The target was a HAD superfamily hydrolase from Streptococcus anginosus.

Target sequence: MLYPDCKQVLKTLHQHYKIGIIANQLPNLQARLGRFGIDSWIDLVISSADVGLAKPDLAIFELALQQANCLAEGAVMIGDRLDNDILPAKQLGMQTIWIRQGFSHLNHVTNPAEAPDWTVDNLTEILEILG

Starting binder sequence: SFSFIIKSKKIQLKTLEKPPEKLAKILKRVLKLSKETFNNIFEFFIKEATEKQLKNLKKALKIVAKEYYDDLSDEVKKFIKQ

Here is the predicted structure of the unmutated complex.
């Protein structure tokens, strides 16, 4: 399920950025994005089901960077899981935006080297950072 | 859950403003992973970067060349010598 703000945020970001998705999901992720009406704003789709690599394994992130012809330092990772999204991206040298959702007080950074570069509570705050 | 990777020409070009030693470390890492990806990123930098950014890139690539000269393409080697 997509939050209502997701379409607007992706549309706005796509005006200036190339956008990829990395997901631990079944095959057919591209078709699912089409049914949600967002596939035209997504330039790269990597699903663990299609490539045999899964988050948080660094290899799936490295594959995405390779397919995008992008330095890790030239990319921003946006995710809601510290363990699956943020920490692997930090290890590779990406900038990171952590989206806190639900019980954010139960997820906190204990190691400064593992801290996200930004923490946001909603999708529209991403536009203030990148917009 | 899924995550987004955002690529920006501007953010990528800003990497060229890092100190040459740090930029060299970044470039060595990419070169060791994939010569093809390294060469594609180099072509992007040549096409899009400012003269100031390219001067810094040259300094960083001279550092890379001290250890990895034989892994560099002829185009990169020519750029270093200009």
């Amino acid at each position: 399920m997509l939050y209502p703000d997701c379409k607007q945020v992706l549309k706005t970001l796509h005006q200036h950025y190339k956008i990829g998705i990395i997901a631990n999901q079944l095959p057919n992720l591209q078709a699912r994005l089409g049914r949600f009406g967002i596939d035209s704003w997504i330039d790269l789709v990597i699903s663990s089901a299609d490539v045999g690599l899964a988050k948080p394994d660094l290899a799936i992130f490295e594959l995405a960077l390779q397919q995008a012809n992008c330095l890790a330092e030239g990319a921003v990772m946006i995710g809601d899981r510290l363990d699956n999204d943020i920490l692997p991206a930090k290890q590779l040298g990406m900038q990171t935006i952590w989206i806190r959702q639900g019980f954010s007080h139960l997820n906190h950074v204990t190691n400064p080297a593992e801290a996200p570069d930004w923490t946001v509570d909603n999708l529209t705050e991403i536009l203030e950072i990148l917009g | 859950s899924f995550s987004f990777i955002i690529k920006s020409k501007k953010i990528q070009l800003k990497t060229l403003e890092k100190p040459p030693e740090k930029l060299a470390k970044i470039l060595k890492r990419v070169l060791k992973l994939s010569k093809e990806t390294f060469n594609n990123i180099f072509e992007f930098f040549i096409k899009e970067a400012t003269e100031k950014q390219l001067k810094n890139l040259k300094k960083a690539l001279k550092i890379v060349a001290k250890e990895y000269y034989d892994d560099l393409s002829d185009e990169v080697k020519k750029f270093i010598k200009q």

All structures and binding outcomes here were computed, with no experimental measurements behind them.

## Design 1: T15M

T15M made predicted binding much weaker. Thr15, in the binder's first helix, had rested against the target's Leu71. With methionine, no reliable bound structure emerged, perhaps because the longer side chain did not fit there. The starting sequence was retained.

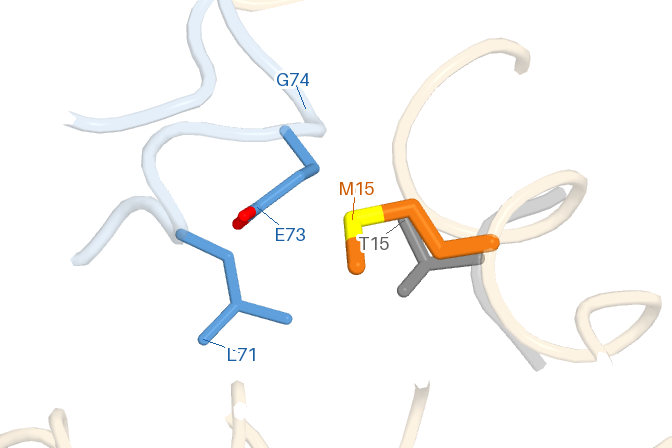
T15M near the target's Leu71, Glu73 and Gly74, with the old side chain in gray, the new one in orange and target residues in blue. Throughout, dashed lines are the polar contacts of just the one model drawn; the text follows the consensus of the predictions, so the two can differ.

## Design 2: R29F

The R29F variant was thought to leave the binder far less able to bind the target. Arg29, in the binder's second helix, had formed a salt bridge with the target's Glu73. Phenylalanine has no charge to pair with that acid, which may explain why the variant could not be placed with confidence. It was discarded.

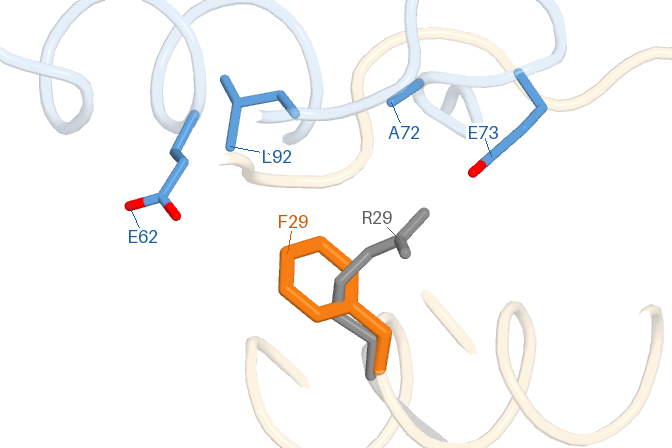
R29F laid onto the earlier design's pose, near the target's Glu62, Glu73 and Leu92.

## Design 3: I5Y and K7F

With I5Y and K7F, the computed affinity for the target rose. Both positions lay on the binder's strand and kept their backbone hydrogen bonds to the target's Gly20 and Lys18, respectively. Tyr5 still packed against the target's Gly20, Met77 and Met94, but exchanged Leu65 and Ala75 for Ile22 and Ala64. Phe7 gave up the lysine's hydrogen bond to the backbone of target Ala68 and gained packing against Leu44, Ala68 and Ala75.

The rings probably filled this largely nonpolar surface better, although neither mutation could be credited alone. This became the best design so far.

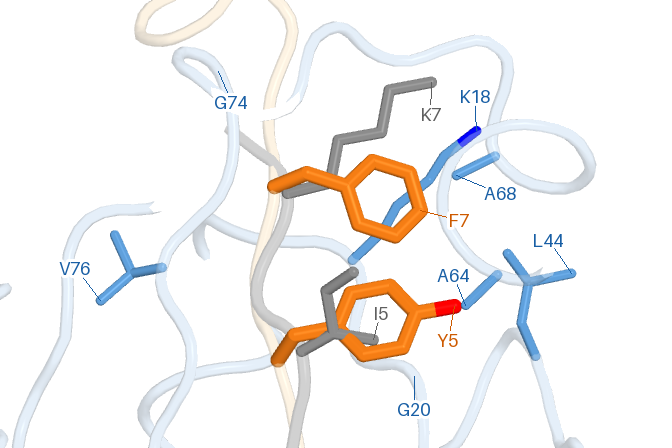
I5Y and K7F among the target's Lys18, Gly20, Leu44, Ala64 and Ala68.

## Design 4: R29Y

The R29Y mutation severely compromised predicted affinity and was dropped. As with phenylalanine, no dependable model of the complex resulted. Tyrosine can donate a hydrogen bond, but it lacks the positive charge that binder Arg29 offered the target's Glu73. Both results suggested a need for that charge, or a poor fit for rings.

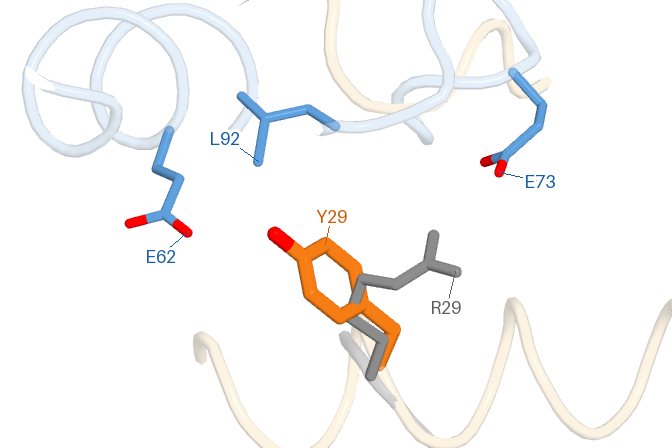
R29Y laid onto the earlier design's pose, near the target's Glu62, Glu73 and Leu92.

## Design 5: F7D

F7D made modelled binding much weaker. The binder's Asp7 kept the backbone hydrogen bond to target Lys18 but lost the ring's packing against Leu44 and Ala68. Putting a small, charged group in nonpolar surroundings was probably costly, even with a lysine nearby. Phe7 stayed.

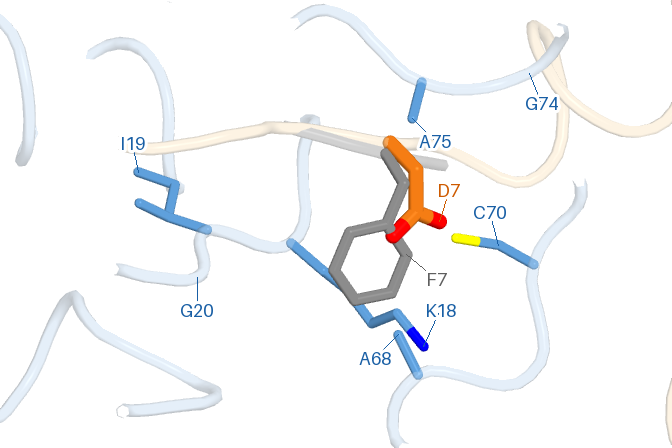
F7D beside the target's Lys18, Ala68, Cys70 and Ala75.

## Design 6: Y5F

The Y5F variant was predicted to leave the binder about as able to bind as the best design so far. Binder Phe5 touched the same target residues as the tyrosine: Gly20, Ile22, Ala64, Met77 and Met94. The ring therefore seemed to matter more than its hydroxyl. Tyr5 was kept.

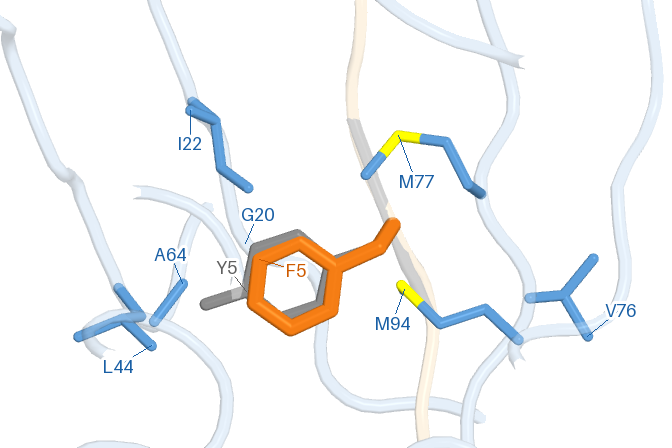
Y5F among the target's Gly20, Ile22, Ala64, Met77 and Met94.

## Design 7: T15V

With T15V, predicted affinity rose, giving a new best design so far. Binder Val15 lay against the target's Leu71 and Glu73, just as the threonine had, so the contacts alone did not explain the gain. Valine keeps threonine's branched shape while replacing its hydroxyl with a methyl. It may have suited Leu71 better without the extra length of methionine.

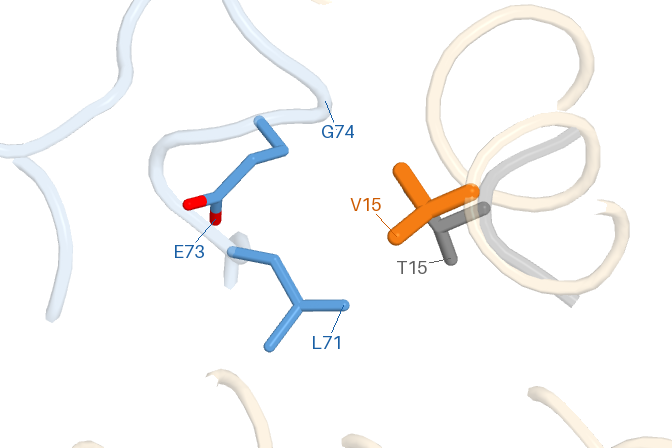
T15V next to the target's Leu71, Glu73 and Gly74.

## Design 8: L33Q

The L33Q mutation spared computed affinity for the target. In the binder's second helix, Leu33 had packed against target Glu62, whereas Gln33 hydrogen-bonded to it. The two interactions appeared to be a roughly even trade, and the leucine remained.

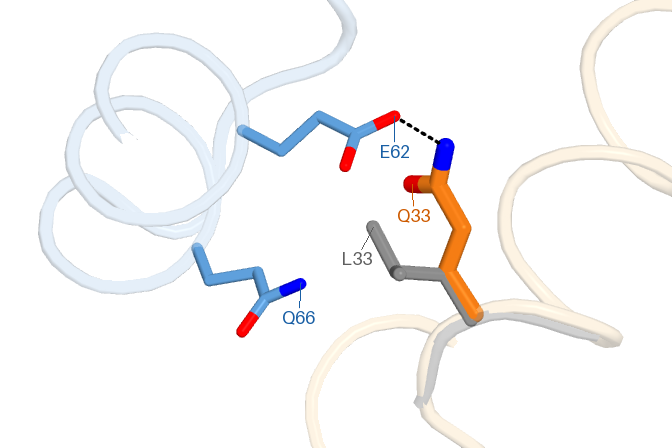
L33Q near the target's Glu62 and Gln66.

## Design 9: Y5F

Y5F, now in the binder carrying Val15, made predicted binding no different to speak of. The ring traded the target's Ile21 for Leu44, which the binder's Phe7 no longer touched, and kept its other partners. The hydroxyl again looked dispensable, but with nothing gained, Tyr5 stayed.

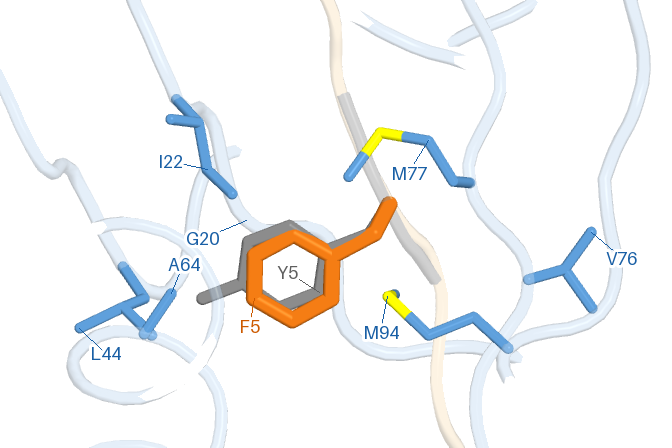
Y5F among the target's Gly20, Ile22, Leu44, Met77 and Met94.

## Design 10: T50S

The T50S variant was expected to leave the binder just about as able to bind. Position 50 sat in a binder loop, where neither residue made lasting contact with the target, so losing a methyl probably mattered little. The mutation was not adopted.

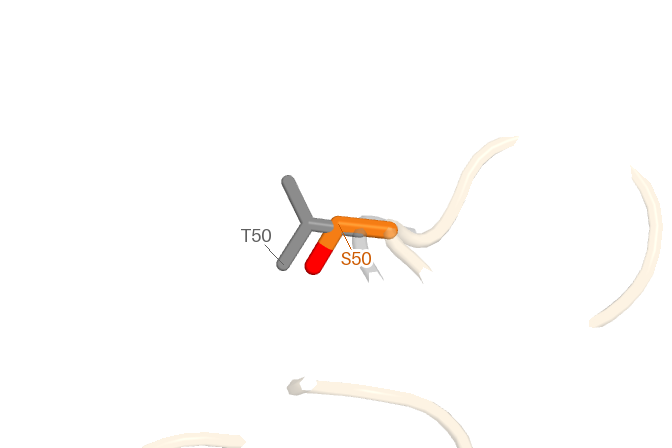
T50S, with no target residue close enough to be drawn.

## Design 11: I11M

With I11M, modelled affinity rose. Met11, in the binder's first helix, kept the isoleucine's contacts with target Tyr17 and Gly74 and also reached Ala75. The binder's neighboring Gln12 gained packing and a hydrogen bond to the backbone of Gly74, while losing its bond to Asn69. The longer, flexible side chain may have let the helix settle more snugly. This became the best design so far.

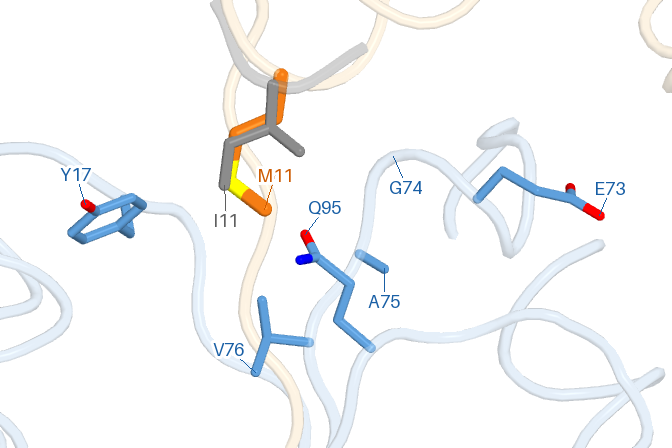
I11M beside the target's Tyr17, Gly74 and Ala75.

## Design 12: Q12D and I26V

The Q12D and I26V mutations together sharply compromised predicted affinity. Binder Asp12 still touched target Cys70 and Leu71 but lost the glutamine's packing and hydrogen bond with Gly74. Val26, in the second helix, kept the isoleucine's contacts with target Leu71 and Glu73. The binder's third helix also lost contacts with Asn69 and Leu71.

Aspartate is shorter than glutamine and lacks its side-chain hydrogen-bond donor, making it a plausible cause, though it was not tested alone. Neither mutation was kept.

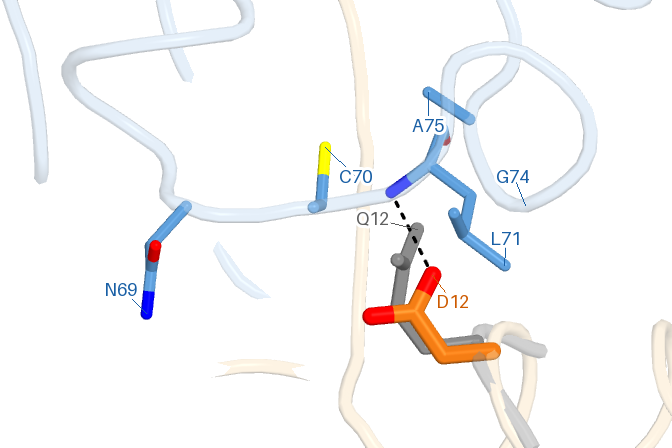
Q12D near the target's Cys70, Leu71 and Gly74.

## Design 13: I26T and I41E

I26T and I41E made computed binding far weaker, and both were discarded. Binder Thr26 kept its packing and added a hydrogen bond to target Glu73. In the third helix, Glu41 still touched target Leu71 but replaced the isoleucine's packing on Asn69 and Cys70 with a hydrogen bond to the Cys70 backbone. The binder's Asn40 also let go of Asn69.

The new hydrogen bonds apparently did not repay the loss of nonpolar cover around Leu71, though each mutation's share was unknown.

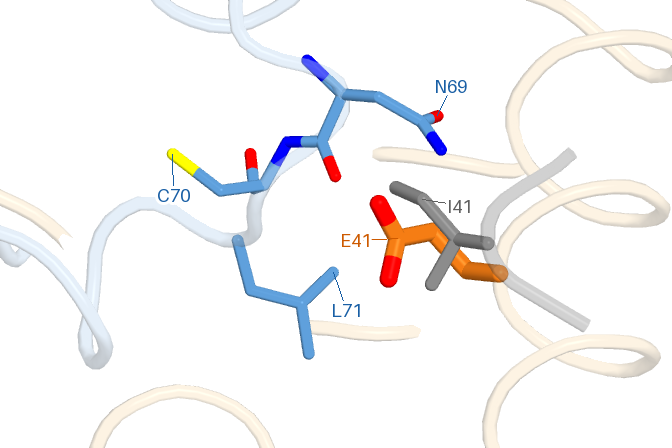
I41E beside the target's Asn69, Cys70 and Leu71.

## Design 14: F2P

The F2P variant was thought to leave the binder roughly as able to bind. Just ahead of the binder's strand, Phe2 had packed against target Tyr3 and Leu123 and hydrogen-bonded through its backbone to Asp80. Proline, which has no backbone NH, touched only Ala23, while binder Ser1 gained a hydrogen bond to target Lys55. This end of the chain seemed adaptable. Phe2 was retained.

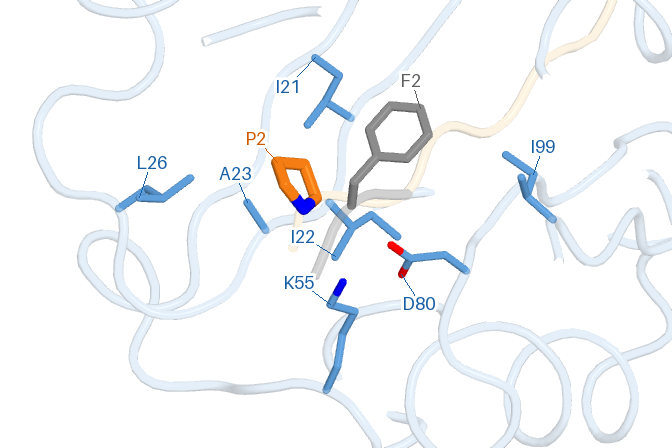
F2P near the target's Ala23, Lys55 and Asp80.

## Design 15: I26M

With I26M, predicted affinity stayed about where it was. Binder Met26 kept contact with target Glu73 but not Leu71, suggesting that this particular contact with Leu71 was not essential. Ile26 stayed.

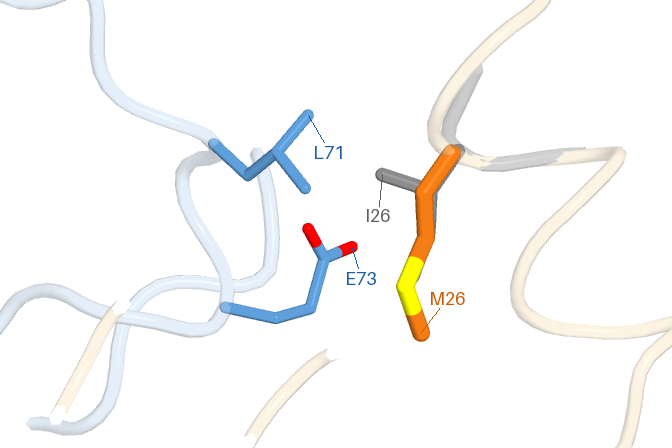
I26M beside the target's Leu71 and Glu73.

## Design 16: F45Y

The F45Y mutation spared modelled affinity. Either ring in the binder's third helix rested on target Leu71, and the added hydroxyl found no partner on the target, which probably explained the lack of change. Phe45 was kept.

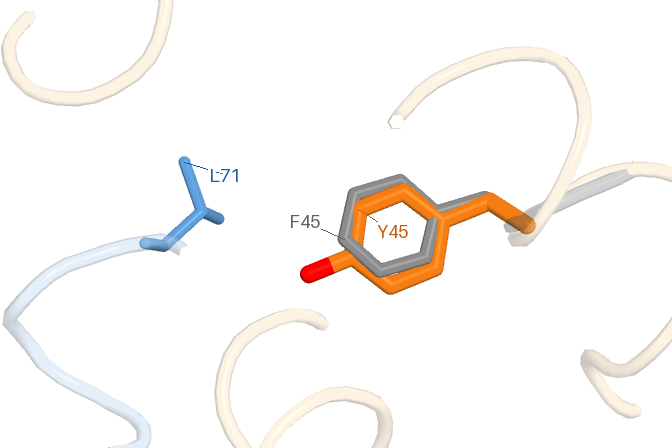
F45Y next to the target's Leu71.

## Design 17: Y5N and Q12E

Y5N and Q12E made predicted binding much weaker. Binder Asn5 kept the backbone bond to target Gly20 and added a hydrogen bond to the Val76 backbone, but of the tyrosine's packing partners only Met77 remained. Glu12, like Asp12 earlier, lost hold of target Gly74 despite matching glutamine in length. Either the missing ring or the amide-to-acid change could have been responsible, and both mutations were dropped.

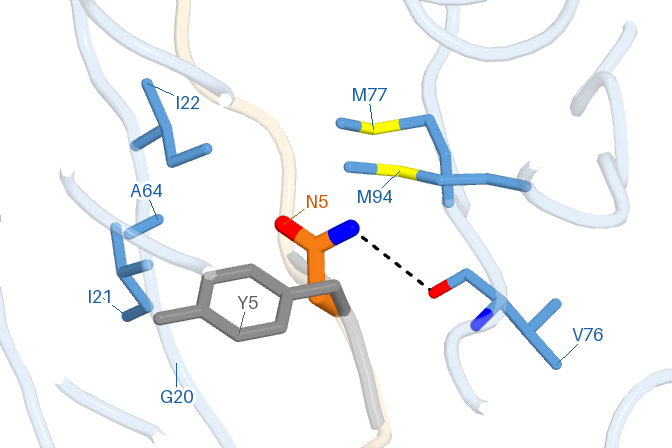
Y5N among the target's Gly20, Ile22, Val76 and Met77.

## Design 18: F4A

The F4A variant was predicted to leave the binder about as able to bind. Ala4 preserved the binder strand's backbone hydrogen bond to target Ile78 but lost the ring's packing against Leu10, Leu13, Ile19, Ile21 and Ile78. The contacts did not explain why so large a loss was tolerated. Phe4 was retained.

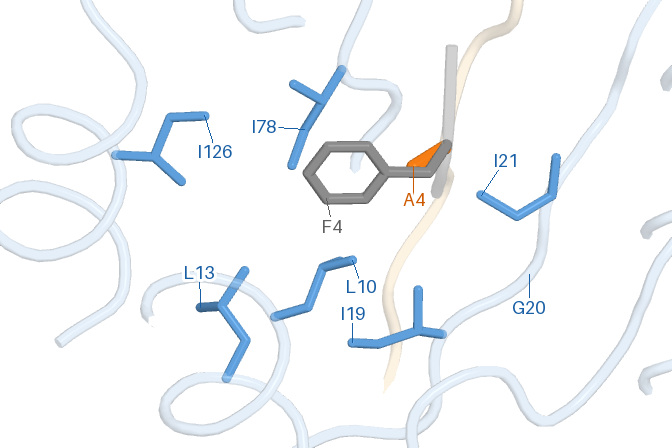
F4A near the target's Leu10, Leu13, Ile19, Ile21 and Ile78.

## What the predictions favored

The best design overall carried I5Y, K7F, I11M and T15V. It had a confidently modelled interface and was predicted to bind far better than the starting binder.

Final binder sequence: SFSFYIFSKKMQLKVLEKPPEKLAKILKRVLKLSKETFNNIFEFFIKEATEKQLKNLKKALKIVAKEYYDDLSDEVKKFIKQ

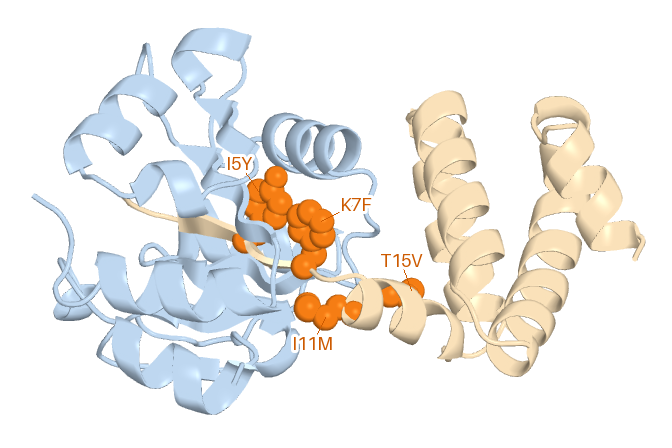
The whole final complex, with the target in pale blue, the binder in pale orange and side chains that differ from the start as orange spheres.

The predictions favored a binder strand that paired its backbone with the target's Lys18, Gly20, Val76 and Ile78. Along it, they favored aromatic side chains at binder positions 5 and 7, with tyrosine or phenylalanine serving at 5.

Around the target's loop from Asn69 to Gly74, they favored methionine at binder position 11, compact and nonpolar valine at 15, and arginine at 29 to pair with Glu73. Gln12 and Ile41 looked worth keeping, although they had been changed only alongside other mutations. Binder positions 2, 4, 26, 33, 45 and 50 each tolerated the one substitution tried there alone.

The choices to avoid in the binder were aspartate at 7, methionine at 15 and aromatic rings at 29. Less certainly, the predictions also disfavored asparagine at 5 and acids at 12 or 41.